# A minibinder on the strands and helices of a SUKH-1 protein

The binder covers a surface of a Sphingobacterium SMI1/KNR4 family (SUKH-1) protein where short strands and loops meet helices, and where acidic side chains mingle with aromatic ones. The binder itself has 75 residues and three helices. The structures and binding outcomes described here all come from computational prediction rather than measurement.

Target: MENGRIEEKDLRALISSLQLPPVILEIYDENIKDPQVAEYFEETYFKPESILTLSAEEQKIYQTDRFVPLLQIDNSLIIAYDTERKGYIDYYLESDPMDSPLYTWDGVFLEQVTLWFEDEMEEDEILHLGKTLHLKHVPEILESLMEAEEDGELDTFEGKDQWMTTELKKWKMVLAEKTQ

Starting binder: RLRRELGEEFAEIFEEFRPELIEVIRAQGQDPAEALAEIEEKLRRKEARWDPTRGEGLRPRVFEFLFHQLRRRRR

In silico complex, binder last:
Amino acid sequence: MENGRIEEKDLRALISSLQLPPVILEIYDENIKDPQVAEYFEETYFKPESILTLSAEEQKIYQTDRFVPLLQIDNSLIIAYDTERKGYIDYYLESDPMDSPLYTWDGVFLEQVTLWFEDEMEEDEILHLGKTLHLKHVPEILESLMEAEEDGELDTFEGKDQWMTTELKKWKMVLAEKTQ
Amino acid sequence: RLRRELGEEFAEIFEEFRPELIEVIRAQGQDPAEALAEIEEKLRRKEARWDPTRGEGLRPRVFEFLFHQLRRRRR
């Protein structure tokens, strides 16, 4: 960390030490190797420039000395590592990282798996995206999503909330409740 | 011009979801007026960051943003 700012080299070092999927650093390098995922990933997943370009004082809003950003989704959502509790969180830039539960790697991506499904990707594509991100249980999650869709559960906030809560518990994807 | 049309679309989509937002916020034991004001302000800040050149539909993205906000307000 230089001048009190977190920098890309700090993120790369943490990504390597956590042994995250190789595609994460390929995203940083803008050189995704697997052509089956490259088109979707290049449009969707980015290094977290919305945090990296902030001043040291602005970065304090997101507590980057504790919550190290790893990935940005679109212009909006940050996936970060909580160095105190040793797990993953996510937050929109308009929100507070302290409001996130602590997730496993699989848990912090569960919402993304639902979006892949809701975007009507082919099943084999979803499975390949999940494998590339080293996600567990994607076949079983897809089956659960298909049942929930048939029942109309995913069409309302309450229904999707119940589905998500059940699925997170089923696979033990929440390591701790939000910090408060 | 495009930014103005986007702002109107955000507001229209928010109003579509407003009745359910109220129901969920009340079920969470919170004051709907206060919580909606907070969520709406966050949505307006997200609107400012929205890339109008994206090919994806706005409505699903607003739904996911609102869904995320509701989950984070749970106790």
């Amino acid at each position: 960390m230089e001048n009190g700012r977190i920098e890309e080299k700090d993120l790369r070092a943490l990504i390597s030490s956590l042994q995250l999927p190789p595609v994460i650093l390929e995203i940083y390098d803008e050189n995704i190797k697997d052509p089956q995922v490259a088109e979707y990933f290049e449009e969707t997943y980015f290094k977290p420039e919305s945090i990296l370009t902030l001043s040291a004082e602005e970065q304090k809003i997101y507590q980057t000395d504790r919550f190290v950003p790893l990935l940005q989704i679109d212009n909006s959502l940050i996936i970060a590592y909580d160095t105190e509790r040793k797990g993953y969180i996510d937050y929109y830039l308009e929100s507070d990282p302290m409001d996130s539960p602590l997730y496993t790697w699989d848990g912090v991506f569960l919402e993304q798996v639902t979006l892949w499904f809701e975007d009507e990707m082919e099943e084999d594509e979803i499975l390949h995206l999940g494998k590339t991100l080293h996600l567990k249980h994607v076949p079983e999650i897809l089956e659960s999503l298909m049942e929930a869709e048939e029942d109309g559960e995913l069409d309302t906030f309450e229904g999707k909330d119940q589905w998500m809560t059940t699925e997170l518990k089923k696979w033990k994807m929440v390591l701790a409740e939000k910090t408060q | 011009r495009l930014r103005r049309e986007l702002g109107e679309e955000f507001a229209e989509i928010f109003e579509e979801f407003r009745p359910e937002l109220i129901e969920v916020i009340r079920a969470q034991g919170q004051d709907p007026a206060e919580a909606l004001a907070e969520i709406e302000e966050k949505l307006r800040r997200k609107e400012a960051r929205w890339d109008p050149t994206r090919g994806e539909g706005l409505r699903p993205r607003v739904f996911e943003f609102l869904f995320h906000q509701l989950r984070r307000r749970r106790r």

Each variant is made from the running best and compared with it. Swaps always refer to binder residues.

## Helix 3 and its partner, helix 1

F65S: predicted binding deteriorates sharply versus the starting design. Phe65, on helix 3, rests against the target's strand residue Tyr92. With serine there is no reliable pose, which suggests that a small polar group cannot replace this aromatic contact.

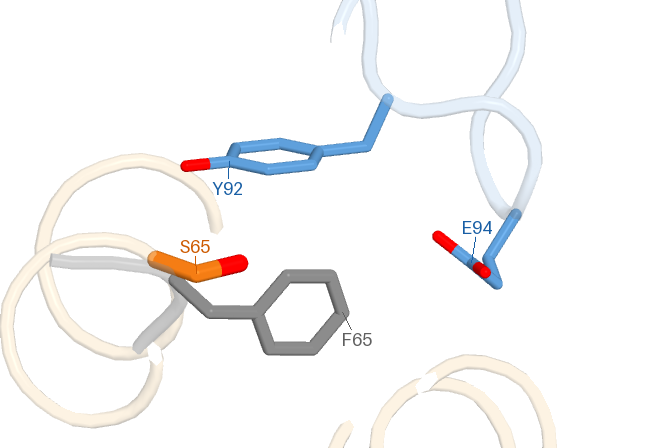
F65S overlaid on the earlier pose near target Tyr92 and Glu94, with the old side chain gray, the new one orange and target residues blue. Here and below, any dashes link polar atoms that lie close in one sampled model; the text follows the consensus of the predictions, so the two can differ.

If P60R is applied, binding is expected to go up. Pro60, on helix 3, has no lasting contact. Arginine lies against the target's Glu118, hydrogen-bonds to its backbone and forms a salt bridge with Asp119. A positive charge suits this acidic patch, though losing the proline may also help. This variant becomes the running best.

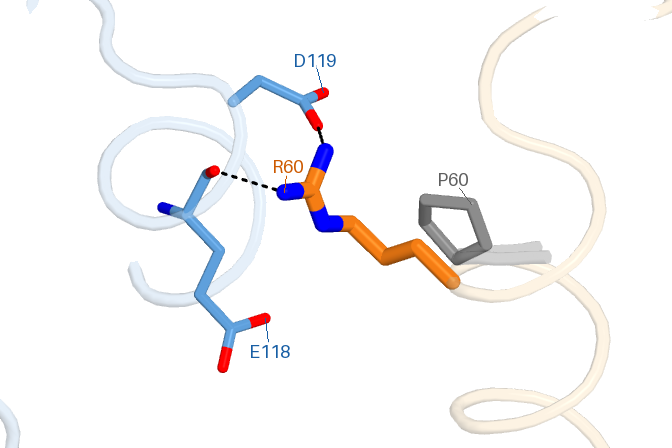
P60R with target Glu118 and Asp119.

Relative to the running best, E20T greatly weakens the predicted association. Glu20, on helix 1, lies against the target's Thr156 and Phe157 and hydrogen-bonds to the backbone there. Threonine yields no dependable pose, perhaps because it lacks both the reach and the carboxylate.

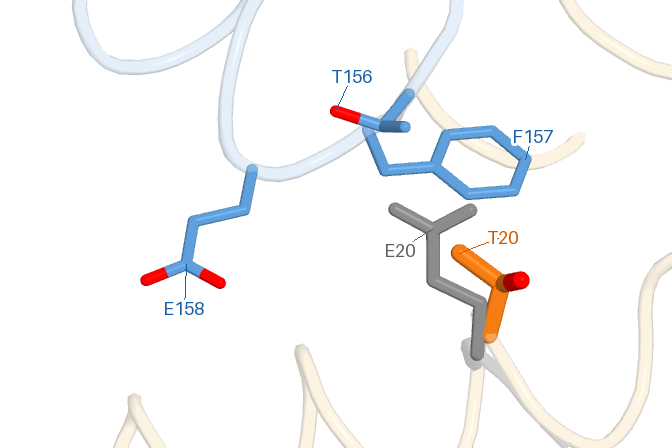
E20T overlaid on the earlier pose, with target Thr156, Phe157 and Glu158.

The model suggests that F67L leaves affinity far lower than before. Phe67, in the middle of helix 3, nestles among the target's Phe157, Lys160, Asp161 and Met164. Leucine is still hydrophobic, yet the complex cannot be placed with confidence, so the ring's shape probably matters.

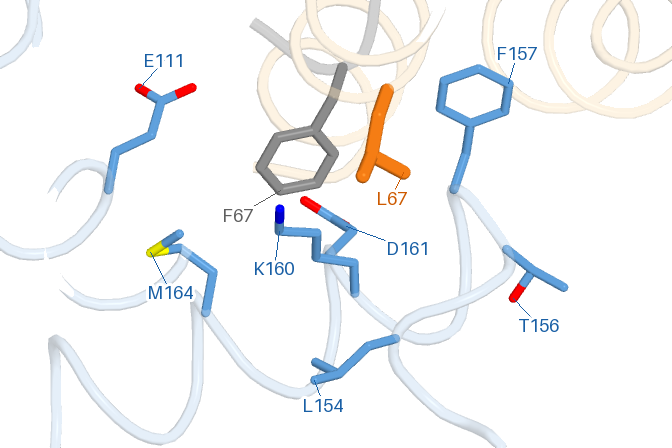
F67L overlaid on the earlier pose, with target residues including Phe157, Lys160, Asp161 and Met164.

Introduced together, R45A/F67L/H68F are a predicted setback. The binder adopts a different pose. On helix 2, Ala45 loses arginine's hold on the target's Glu94. Leu67 now meets target Glu43, while Phe68 trades histidine's partners, Asp90 and Tyr92, for Tyr40 and Met121. The loss is milder than with F67L alone, but the original interface is not restored.

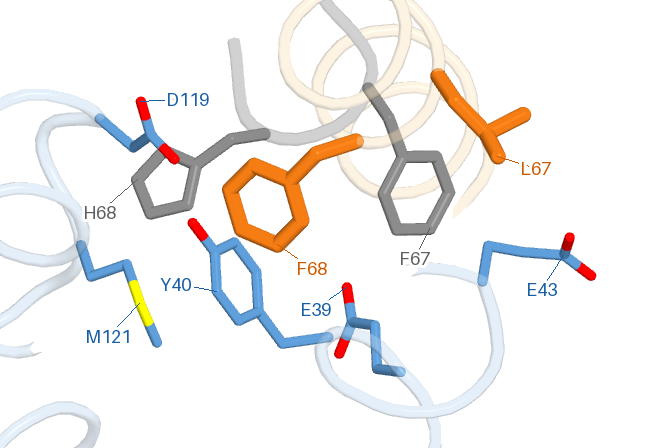
H68F and F67L, with the old binder overlaid on the new pose, near target Tyr40, Glu43 and Met121.

## The connecting loop and flanking helices

R54I: modelled binding improves over the running best. Arg54, in the loop before helix 3, forms a salt bridge with the target's Asp74, whereas isoleucine makes no steady contact. The contacts do not explain the gain, though an effect on the loop's shape is possible. R54I is carried forward alongside P60R.

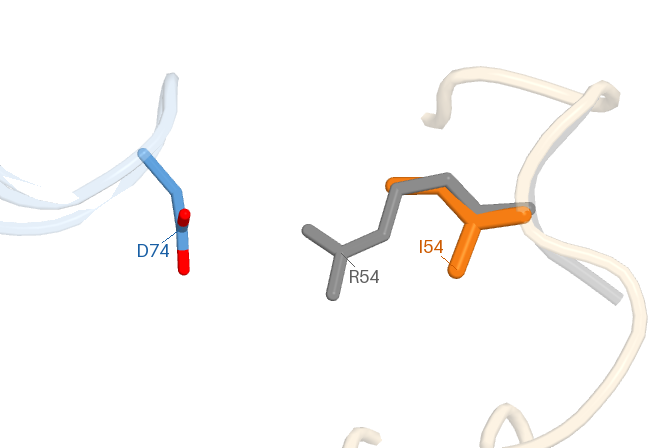
R54I with target Asp74.

With E20Q, binding is predicted to go down steeply. Glutamine keeps the contacts with the target's Thr156 and Phe157, including the backbone hydrogen bond. Elsewhere, binder Arg60 loses its hydrogen bond to Glu118, and binder Glu64 its salt bridge to Lys160. Since threonine also fares badly, the charge at position 20 may matter, but the local contacts do not show why.

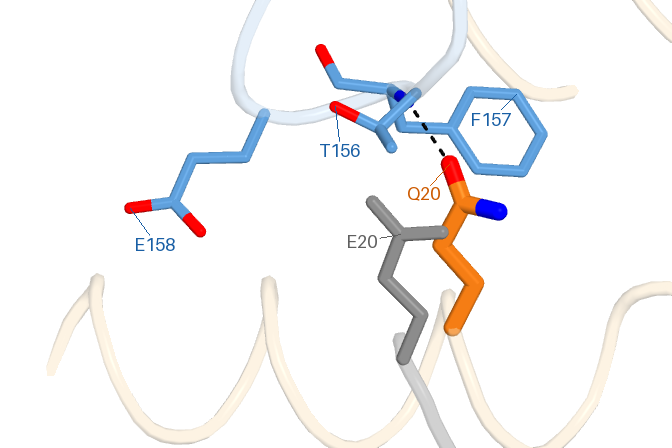
E20Q with target Thr156, Phe157 and Glu158.

Relative to the running best, K46Y/W50Q/E64Q strengthens the computed association. On helix 2, Tyr46 gives up lysine's hydrogen bond to the target's Ser76 and spreads across Ser76, Tyr92 and Glu94. In the loop, Gln50 grazes Ser76, where tryptophan had no regular partner.

On helix 3, Glu64 pairs with target Lys160 but sits near the like-charged Glu118. Gln64 removes that repulsion, stays against Leu115 and hydrogen-bonds to Glu111 and Lys160. Binder Arg49 also gains a bond to the backbone of target Asn75. Better packing and charge relief are both plausible, and no single swap can take the credit. All three are kept.

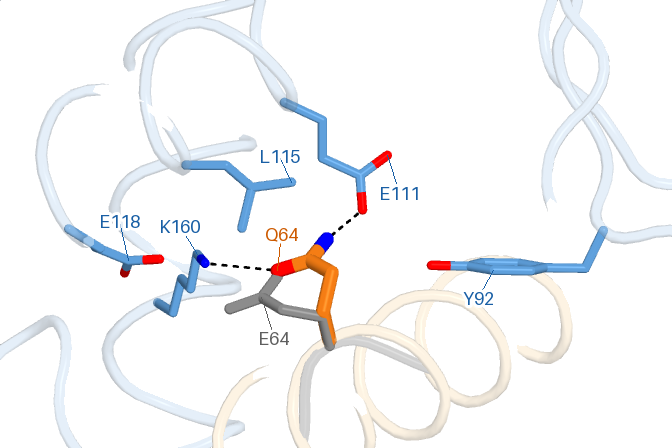
E64Q with target Tyr92, Glu111, Leu115, Glu118 and Lys160.

## Around the target's Phe157 and Tyr92

The model suggests that R49N/F63Y/F67Y leaves affinity much lower. On helix 2, Asn49 loses arginine's contacts with the target's Asn75, Leu93 and Glu94. On helix 3, Tyr63 no longer holds Thr156 and Phe157, and Tyr67 retains only Phe157 and Lys160. The added hydroxyls may fit poorly in this snug region, but the lost salt bridge to Glu94 could matter as much.

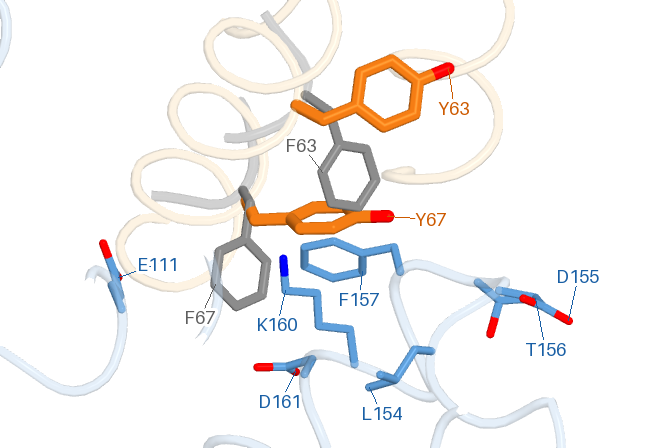
F67Y and F63Y with target residues including Thr156, Phe157, Lys160 and Asp161.

On its own, H68F is a large predicted setback. His68, on helix 3, sits against the target's Leu77 and Tyr92 and hydrogen-bonds to Asp90. Phenylalanine cannot make that bond and turns up beside Thr114, Glu118, Leu154 and Lys160, while binder Tyr46 leaves Ser76. Histidine's polar ring likely helps set the binder's position on the strands.

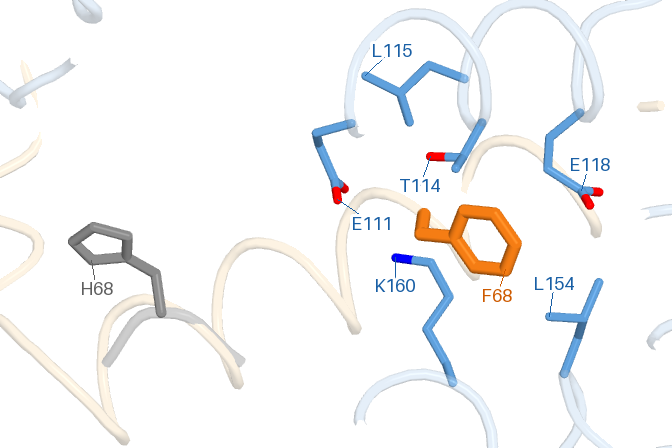
H68F, with the old binder overlaid on the new pose, near target Thr114, Glu118, Leu154 and Lys160.

Y46F: predicted binding holds about steady. Phenylalanine covers the same target residues, Ser76, Tyr92 and Glu94, although the backbone hydrogen bond to Glu94 disappears. The ring seems sufficient without its hydroxyl. The running best keeps Tyr46.

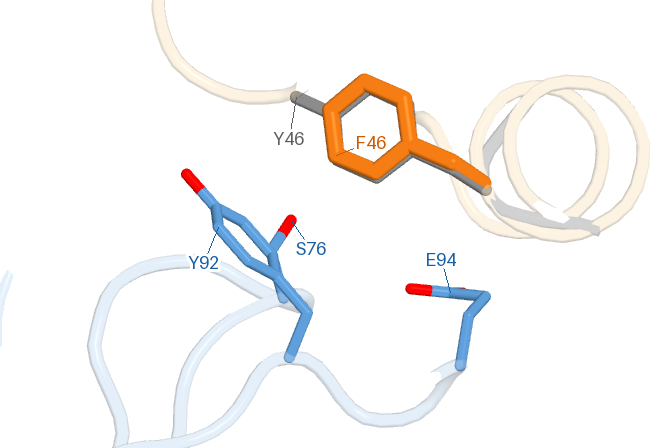
Y46F with target Ser76, Tyr92 and Glu94.

If Q69N is applied, binding is expected to stay roughly flat. Gln69, on helix 3, hydrogen-bonds to the target's loop residue Ser95, which the shorter asparagine only brushes. That bond apparently contributes little, and Gln69 stays.

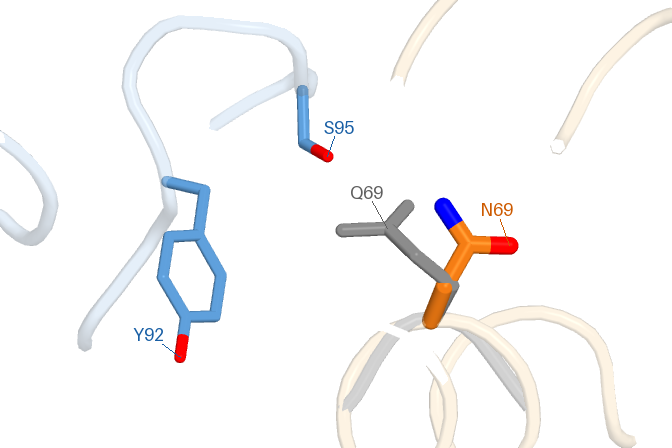
Q69N with target Tyr92 and Ser95.

Relative to the running best, E20Q/R45V/L66A greatly weakens the modelled association. Gln20 again preserves the local contacts. Val45 still touches the target's Glu94 but loses the hydrogen bond to its backbone, and Ala66 meets Phe157 with less side chain than leucine offers. Binder Val24 gains contact with Phe157 and Glu158, while binder Tyr46 slips off Glu94. E20Q was already very costly alone, so the other swaps are hard to judge.

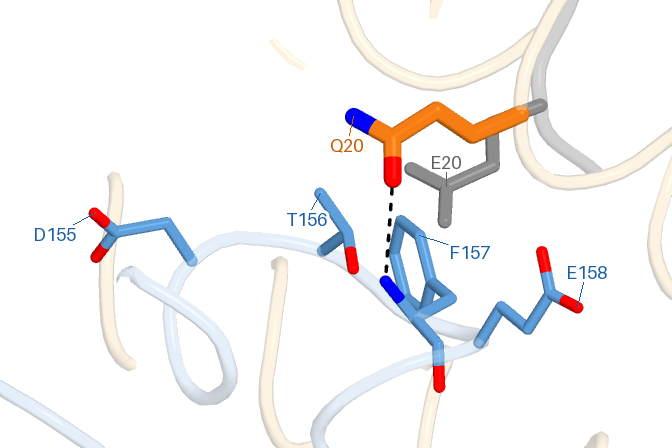
E20Q with target Asp155, Thr156, Phe157 and Glu158.

## Along helix 3

The model suggests that Q64S leaves affinity about where it was. Serine loses glutamine's hydrogen bonds to the target's Glu111 and Lys160 and only skims Tyr92, Glu111 and Leu115. Those bonds therefore look dispensable, and any benefit from E64Q may lie in removing the negative charge. Gln64 is retained.

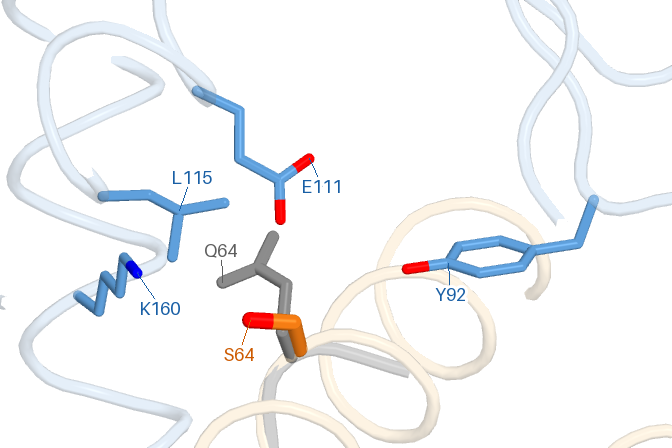
Q64S with target Tyr92, Glu111, Leu115 and Lys160.

Introduced together, L66Q/F67W/R75K are a severe predicted setback, and no trustworthy pose emerges. Leu66 and Phe67 both normally press on the target's Phe157, while the terminal Arg75 has no stable partner. A polar amide and a bulkier ring could each disrupt that hydrophobic contact, but this variant cannot separate their effects.

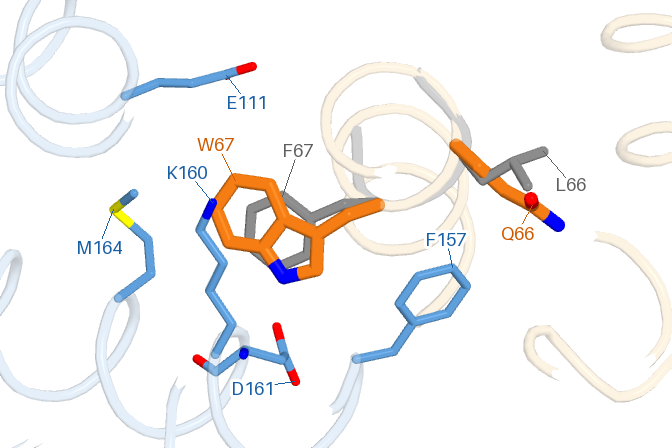
F67W and L66Q with target Glu111, Phe157, Lys160, Asp161 and Met164.

R60T: computed binding is essentially unchanged. Threonine gives up arginine's bonds to the target's Glu118 and Asp119 and only lightly touches that helix. Binder Arg61 takes over the salt bridge to Asp119 and leans on Leu115, as contacts shift at binder Tyr46, Gln64 and Arg74. The neighbor may be compensating, or the earlier gain may owe something to removing proline. Arg60 stays.

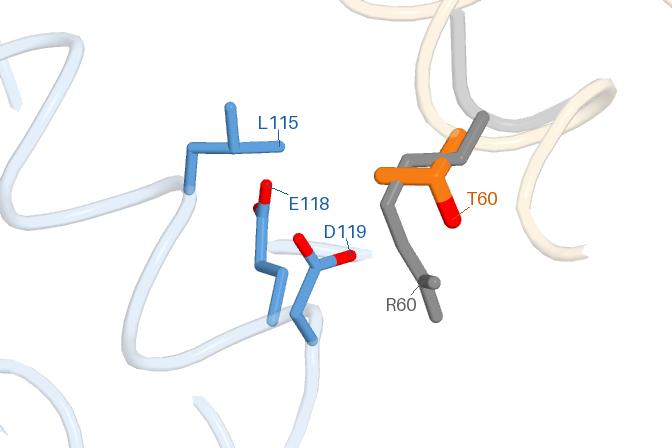
R60T with target Leu115, Glu118 and Asp119.

## The whole interface

The best design overall carries K46Y/W50Q/R54I/P60R/E64Q. It is predicted to bind far better than the starting design, with a confidently modelled interface.

Final binder: RLRRELGEEFAEIFEEFRPELIEVIRAQGQDPAEALAEIEEKLRRYEARQDPTIGEGLRRRVFQFLFHQLRRRRR

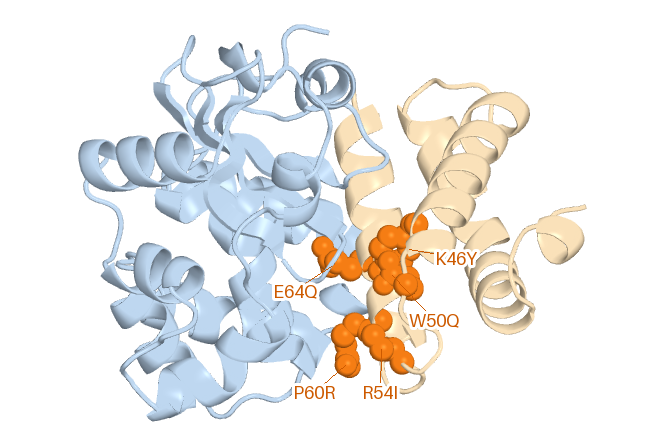
The whole final complex, with the target pale blue, the binder pale orange and the side chains that differ from the start as orange spheres.

The predictions favor a hydrophobic cradle for the target's Phe157, formed by binder Phe17, Leu21, Phe63, Leu66, Phe67 and Leu70, with glutamate at position 20 beside it. Phenylalanine is preferred at 67: leucine fares badly alone, as do the combinations containing tyrosine or tryptophan.

Over the target's strands, the models favor Phe65 against Tyr92, His68 bonded to Asp90, and either tyrosine or phenylalanine at 46. Binder Arg45 and Arg49 hold Glu94, while Arg71, Arg72 and Arg74 pair with Asp161 or Asp90, although none of these arginines is tested alone.

Near the target's Glu118 and Asp119, the predictions favor a binder arginine at 60 or 61 and accept a neutral polar side chain at 64. Position 69 tolerates a shorter amide, and position 54 does better as isoleucine despite losing a salt bridge. The changes to avoid are replacing Glu20, trimming the rings at 65 or 67, and removing the hydrogen-bonding ability of His68.